# Shaping a nanobody to a hydro-lyase domain

The surface covered by this nanobody brings together loops and strands from near the start of the target chain with a loop and helix near its end. The target is an Fe-S hydro-lyase tartrate dehydratase beta-type catalytic domain-containing protein. All structures and binding outcomes here are computed, and none comes from an experiment.

Target sequence: MSAEPLKIDTSQLKDCAGSLRAGTRVLLSGTVYTARDAAHKRIAELMKKREKLPFPLDGAVIYYAGPTGTPEGLAIGSCGPTTSSRMDVYTPAMLDAGLSAMIGKGERSEEVCEAIKRNGAVYFCALGGAGALACRCITSCEVIAFEDLGCESVKKLTFRDFPLFVAIDSKGGNIFKEGREAWRA

Starting nanobody: EVQLVESGGGLVEAGGSLRLSCVASGLVSLLDAMAWFRQVPGQEREFVSHIYLNVGFTYYADSVKGRFTISRDNAKNAMYLQMNELKPDDTAVYYCAARRITTTSSGTEVKTIFWGQGTQVTVSS

The two are predicted to dock like this:
Amino acid sequence: MSAEPLKIDTSQLKDCAGSLRAGTRVLLSGTVYTARDAAHKRIAELMKKREKLPFPLDGAVIYYAGPTGTPEGLAIGSCGPTTSSRMDVYTPAMLDAGLSAMIGKGERSEEVCEAIKRNGAVYFCALGGAGALACRCITSCEVIAFEDLGCESVKKLTFRDFPLFVAIDSKGGNIFKEGREAWRA
Amino acid sequence: EVQLVESGGGLVEAGGSLRLSCVASGLVSLLDAMAWFRQVPGQEREFVSHIYLNVGFTYYADSVKGRFTISRDNAKNAMYLQMNELKPDDTAVYYCAARRITTTSSGTEVKTIFWGQGTQVTVSS
Repeated sequence: MSAEPLKIDTSQLKDCAGSLRAGTRVLLSGTVYTARDAAHKRIAELMKKREKLPFPLDGAVIYYAGPTGTPEGLAIGSCGPTTSSRMDVYTPAMLDAGLSAMIGKGERSEEVCEAIKRNGAVYFCALGGAGALACRCITSCEVIAFEDLGCESVKKLTFRDFPLFVAIDSKGGNIFKEGREAWRA
Repeated sequence: EVQLVESGGGLVEAGGSLRLSCVASGLVSLLDAMAWFRQVPGQEREFVSHIYLNVGFTYYADSVKGRFTISRDNAKNAMYLQMNELKPDDTAVYYCAARRITTTSSGTEVKTIFWGQGTQVTVSS
């Protein structure tokens, strides 16, 4: 009584993120950027000053993680996501600038949910604990900005069939805010 | 095309436990979630709990949180409600619901809700 996960490449998200619905399982492949609290603050300042960003936001996917050192045989070390709500204050502006998706854990503010709706974006969460599974589904990792932030530096990752689910969609679906309203036809 | 059959209702003393079951049959591969509702005659149906079938994520009404546990067995096309610490106020007909969501080629969401026949739960003082 269960659907097969959708295989999606990050290059397709501008075209299909708006059609994804809460509760859908996804296997995500392609380019993903890491950014946590400190990186978000710096990106927000660059946006306010209209300066060059470390990567183009339009069509991008941000994973709210700060990977640690890389074990032998893997592209990346421990990289479970941090609590997404820490990024809420920065997120609507990034979505308005064309961000297609975010990957994290936990609920998002109403302001973020509305920005997801108006931009046709999507918010993903990982199935179960993401740490060890994430390592196996990430095939490359390159520090591209903010090297002084160490584990919170901005990294360009390559995902391969990374297991996620849609937690918040652009049509008001939100697994954290279910109840009677979710069951109105 | 989807049929839901509830079982496990009955009479139980306050403080007791019951386990409800709901078995889905028919075209079940497109179901994304299942739920329990309950209804007292003369009142609106009250949401109790739901579960996303693919990911196992659950949600509970405040009135039952901590006492009731929803679960599923996708191989058996079944959903369960373990009801502990039952109170007279839990007396109701309990309904199983299942949800199918499809998207048209234009991106329009179509939500279809299937309902079971209900099973009576009576909690005596």

Residues are numbered sequentially along each chain, without an antibody numbering scheme. Each candidate carries nanobody mutations and is compared with the working design, the best so far.

## Candidate 1

The CDR1 mutation p.Ser29Asn leaves predicted binding essentially unchanged. Neither serine nor asparagine makes steady contact with the target, and the mutation is not kept.

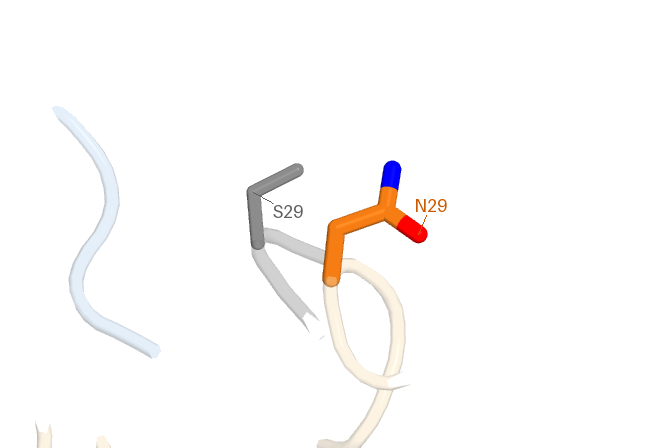
The p.Ser29Asn site has no target residue near enough to draw; close-ups show old side chains gray, new ones orange and target residues blue. In every panel, a dashed line is a polar contact in that particular model; a bond that most other predictions lack is treated as absent in the text.

## Candidate 2

With p.Val55Ile in CDR2, the nanobody is predicted to bind more tightly. Valine rests against target Arg25, Leu127 and Phe165; isoleucine keeps Arg25 and Phe165 but exchanges Leu127 for Gly23. Its extra carbon may fill this largely nonpolar patch better. This becomes the working design.

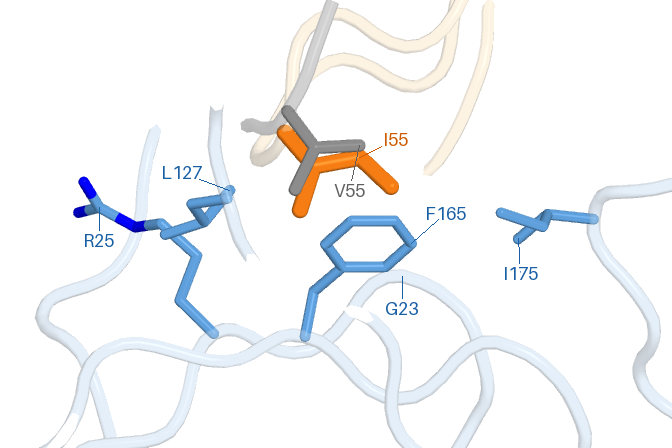
p.Val55Ile beside target Gly23, Arg25, Leu127 and Phe165.

## Candidate 3

The predicted effect of p.Arg99Trp in CDR3 is negative. Arginine lies against target Trp183 and hydrogen-bonds to the backbone of Ala182. Tryptophan touches both but loses the bond, which probably anchors this pose. Arginine stays.

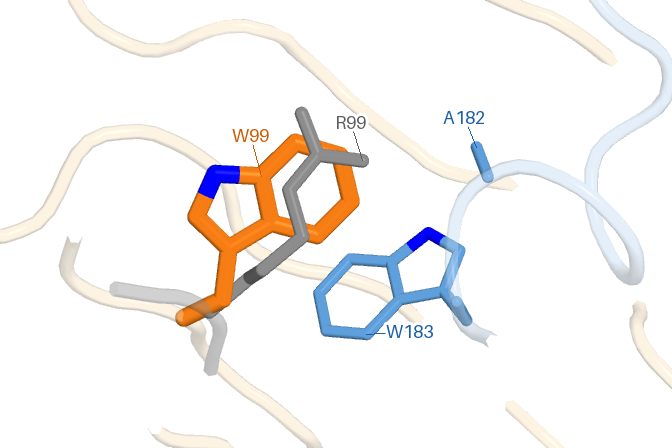
p.Arg99Trp with target Ala182 and Trp183.

## Candidate 4

The combination p.Tyr52Phe/p.Asn54Tyr/p.Arg99Leu/p.Thr103Asn is expected to be a much weaker binder. The pose shifts, with the new Tyr54 spreading across target Arg25, Leu127 and Pro163 to Phe165, while binder Ile55 leaves Gly23 and Arg25. Leu99 cannot hydrogen-bond to target Ala182. New contacts from binder Phe52 and Asn103 evidently do not compensate, though no single mutation can be blamed. None is retained.

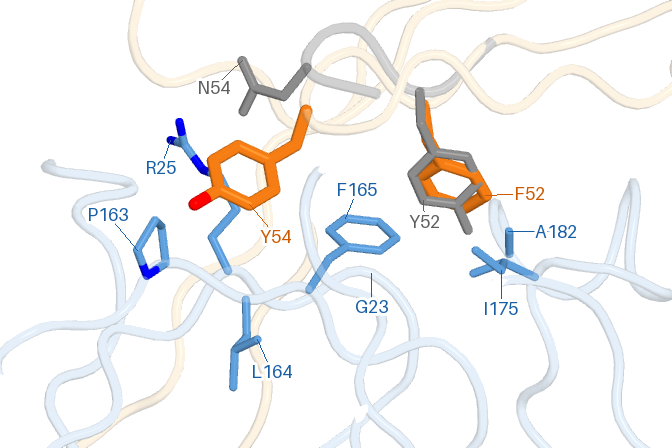
p.Asn54Tyr and p.Tyr52Phe near target Arg25, Phe165 and Ile175, with the old binder laid onto the new pose.

## Candidate 5

In CDR2, p.Tyr52Ile is predicted to be neutral. Tyrosine touches target Gly23 and Ile175, whereas isoleucine has no steady partner. The ring may contribute little, or a new hydrogen bond from binder Asn54 to the target's Gly23 backbone may offset its loss. The working design stands.

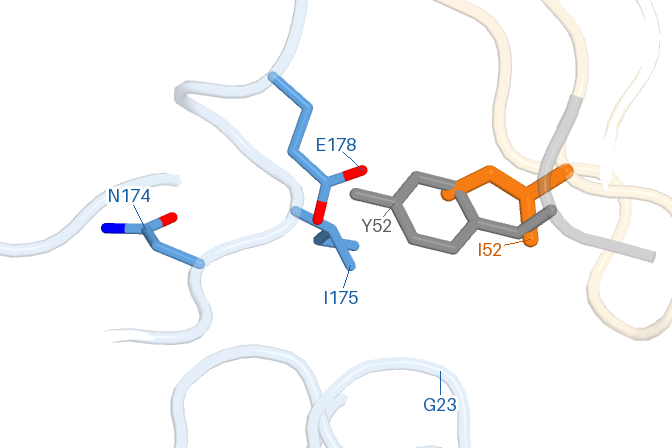
p.Tyr52Ile near target Gly23 and Ile175.

## Candidate 6

The p.Arg99Met candidate is predicted to bind far more weakly and is dropped. Methionine preserves packing against target Trp183 but, like tryptophan and leucine, loses the hydrogen bond to Ala182. Nonpolar contact alone seems insufficient in this setting.

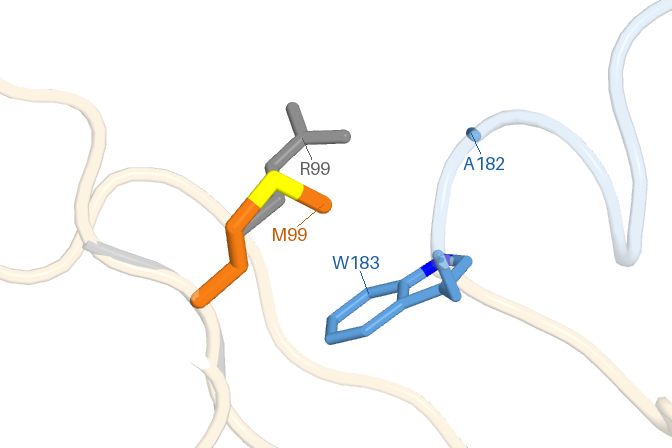
p.Arg99Met by target Ala182 and Trp183, with the old binder laid onto the new pose.

## Candidate 7

For p.Leu30Ile/p.Tyr52Arg/p.Tyr59Thr/p.Ile113Leu, the predicted effect is positive. Arg52 keeps tyrosine's contact with target Ile175 and adds a salt bridge to Glu178, which also gains a hydrogen bond from binder His50. Tyr59 had covered target Glu178 and Gly179; the smaller threonine only grazes that region, perhaps making room.

In CDR3, Leu113 adds target Ala185 to the existing Trp183 contact, while binder position 30 remains without a partner. Charge pairing is a plausible source of the gain, but the mutations are not separated here. All four enter the working design.

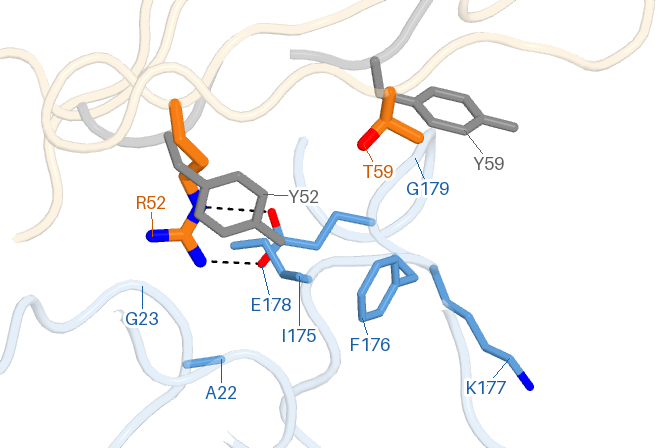
p.Tyr52Arg and p.Tyr59Thr along target Ile175 to Gly179.

## Candidate 8

Applied to this working design, p.Arg99Trp is expected to give a stronger binder. Arginine's contacts with target Ala182 and Trp183 give way to an indole ring lying along Glu178, Gly179 and Ala182. The pose shifts: binder Ala33 and Ala35 leave Trp183, while Arg52 packs against Glu178 and Thr59 against Phe176.

The mutation that was unfavorable in candidate 3 is now carried forward. The intervening changes apparently allow a pose in which the flat ring can settle on the helix, where glycine and alanine leave space.

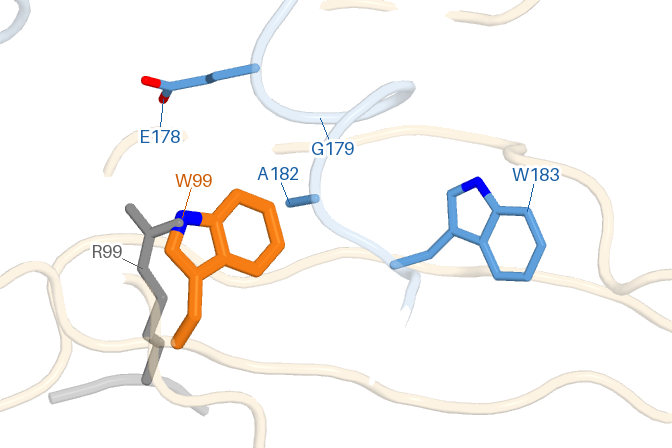
p.Arg99Trp against target Glu178, Gly179, Ala182 and Trp183.

## Candidate 9

The reversion p.Arg52Tyr is predicted to bind much more weakly. Arginine hydrogen-bonds to the target's Ala22 backbone, packs against Ile175 and pairs with Glu178. With tyrosine, no reliable complex emerges. A position that once tolerated change now seems to depend on a long, positive side chain, so Arg52 remains.

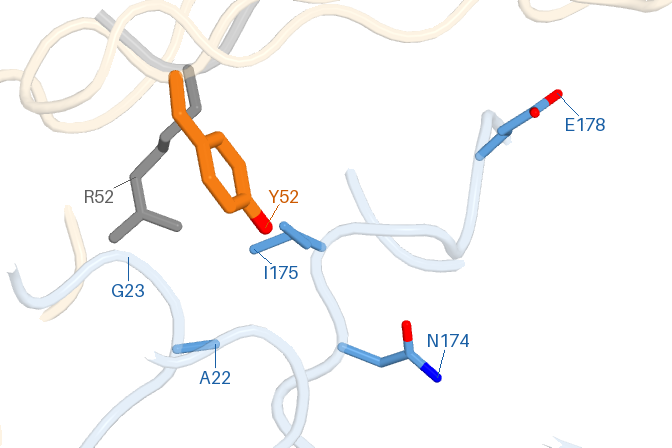
p.Arg52Tyr among target Ala22, Ile175 and Glu178.

## Candidate 10

With p.Thr59Tyr/p.Trp99Arg/p.Thr108Arg/p.Leu113Ile, the predicted effect is strongly negative. Tyr59 touches target Gly179 instead of Phe176, Arg99 regains its bond to Ala182, Ile113 keeps only Trp183, and Arg108 finds no partner. The pose moves back toward Trp183, and binder Arg52 loses its bond to Ala22. Restoring the older contacts appears to cost the newer ones, and the set is discarded.

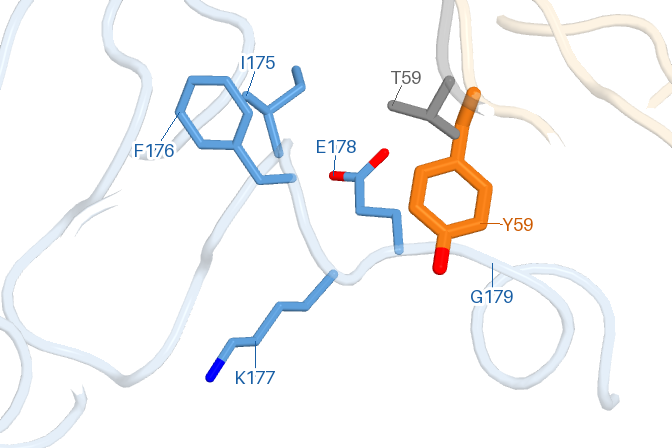
p.Thr59Tyr beside target Phe176, Glu178 and Gly179.

## Candidate 11

The set p.Arg52Thr/p.Phe57Met/p.Glu109Leu/p.Leu113Ile is expected to be a far weaker binder. It removes the salt-bridging arginine and the CDR2 ring that covers target Phe165, Ile175 and Phe176. It also replaces a glutamate lying unfavorably near target Asp169. The pose is too uncertain to assign new contacts, and losing Arg52 could alone explain the result. Nothing is carried forward.

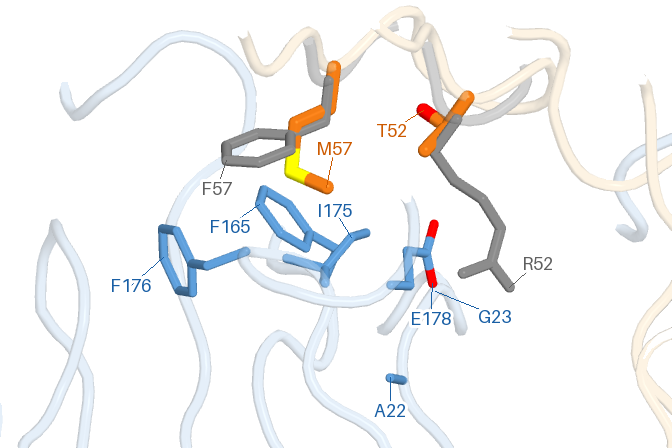
p.Phe57Met and p.Arg52Thr near target Phe165, Ile175 and Glu178, with the variant laid onto the earlier pose.

## Candidate 12

A weaker binder is expected from p.Phe57His/p.Trp99Arg/p.Ile101Thr/p.Leu113Ile. The smaller, more polar His57 keeps target Ile175 and Phe176 but loses Phe165, and binder position 101 makes no steady contact either way. Arg99 and Ile113 again accompany a shift toward target Trp183 and loss of the Arg52 bond to Ala22. The individual costs are unresolved, and the working design is kept.

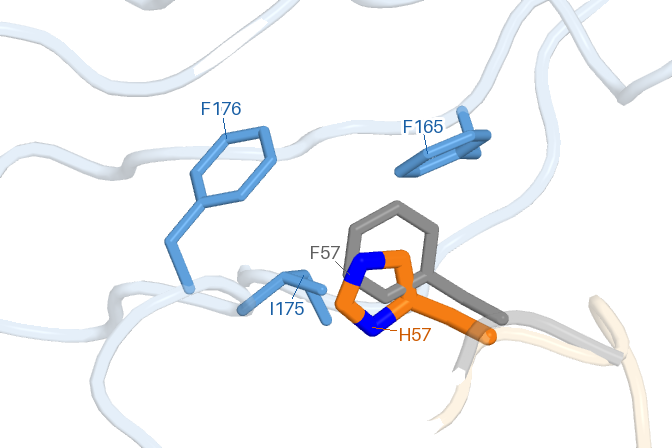
p.Phe57His against target Phe165, Ile175 and Phe176.

## Candidate 13

Predicted binding scarcely changes with p.Thr59Val in CDR2. The two side chains are similar in shape and both touch target Phe176, suggesting that the hydroxyl is dispensable. Threonine is retained.

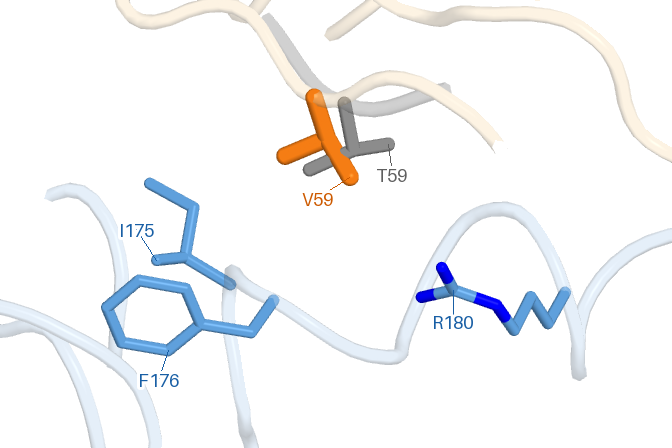
p.Thr59Val next to target Ile175 and Phe176.

## Candidate 14

The predicted effect of p.Arg52Gly is sharply negative. Glycine has no side chain to reach target Ala22 or Glu178, and the nanobody finds no dependable pose. Since tyrosine also fares poorly in this background, arginine's charge and hydrogen bonding probably matter more than bulk. Arg52 stays.

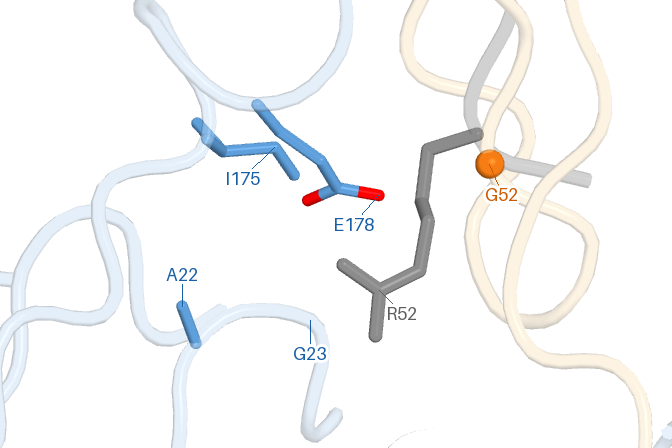
p.Arg52Gly with target Ala22, Ile175 and Glu178.

## Candidate 15

In CDR2, p.Asn54Ser is predicted to bind about as tightly as the working design. Serine reproduces asparagine's hydrogen bond to the target's Gly23 backbone, so either small polar residue appears adequate. The mutation is not adopted.

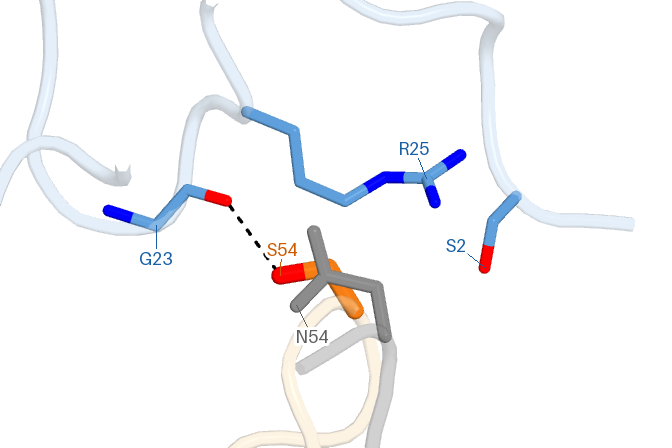
p.Asn54Ser near target Gly23 and Arg25.

## Candidate 16

The CDR1 mutation p.Leu31Asp is predicted to weaken binding greatly and is rejected. Neither residue steadily touches the target, so direct contacts do not explain this. Binder Thr59 loses target Phe176 and binder Trp99 loses Gly179, hinting that leucine may support the loops from within.

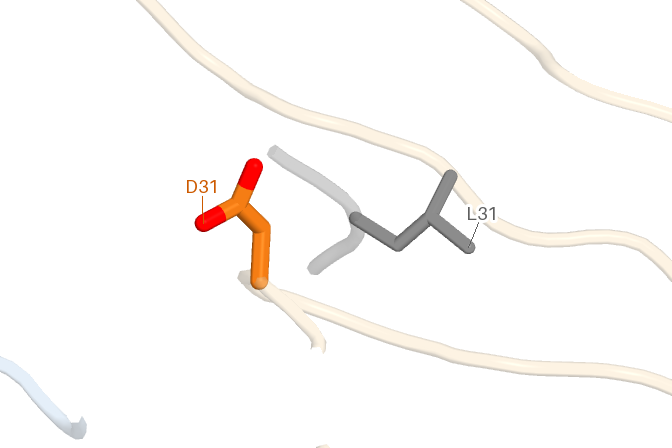
The p.Leu31Asp site, with no target residue near enough to draw.

## Candidate 17

The combination p.Ile30Leu/p.Thr59Tyr/p.Trp99Lys/p.Leu113Ile is predicted to bind far more weakly. Lys99 mimics the earlier arginine, bonding to target Ala182 and lying against Trp183. Tyr59 reaches target Gly179, Ile113 loses Ala182, and Leu30 has no partner. As the pose shifts, binder His50 loses its hydrogen bond to target Glu178, which may contribute to the decline. These mutations are not kept.

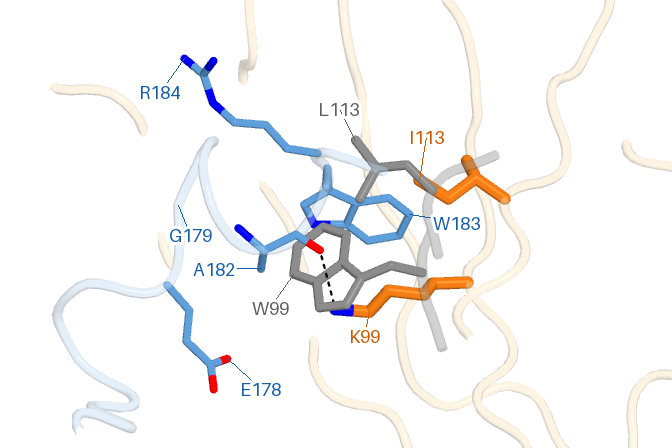
p.Trp99Lys and p.Leu113Ile by target Glu178, Gly179, Ala182 and Trp183.

## The final design

Candidate 8 is the best overall, carrying p.Leu30Ile/p.Tyr52Arg/p.Val55Ile/p.Tyr59Thr/p.Arg99Trp/p.Ile113Leu. It is predicted to bind far more tightly than the starting nanobody, with a confidently modelled interface.

Final sequence: EVQLVESGGGLVEAGGSLRLSCVASGLVSILDAMAWFRQVPGQEREFVSHIRLNIGFTTYADSVKGRFTISRDNAKNAMYLQMNELKPDDTAVYYCAAWRITTTSSGTEVKTLFWGQGTQVTVSS

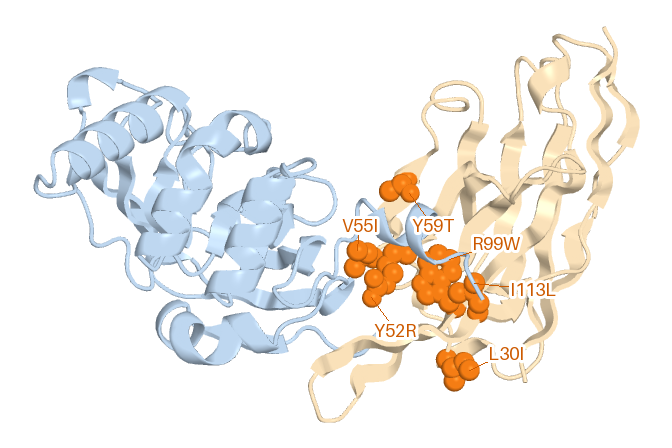
The final complex, with the target pale blue, the binder pale orange and side chains that differ from the start as orange spheres.

## What this target wants

The predictions favor arginine at binder position 52, bridging target Glu178 and the Ala22 backbone, with His50 also bonding to Glu178. Beside it, they favor nonpolar cover: binder Ile55 on target Leu127, Phe165 and Ile175, and binder Phe57 on Phe165, Ile175 and Phe176. A small polar residue suits position 54, facing the target's Gly23 backbone, and threonine or valine suits position 59.

On the target helix, tryptophan is favored at binder position 99, but only once the mutations of candidate 7 are present; before that, arginine does better. Binder Leu113 and framework residues Phe37 and Trp115 cover target Trp183.

In the final setting, the predictions argue against replacing Arg52 or putting aspartate at binder position 31. They also disfavor combinations that restore a basic residue at 99 together with isoleucine at 113, which recover contacts with target Trp183 while loosening those around Glu178.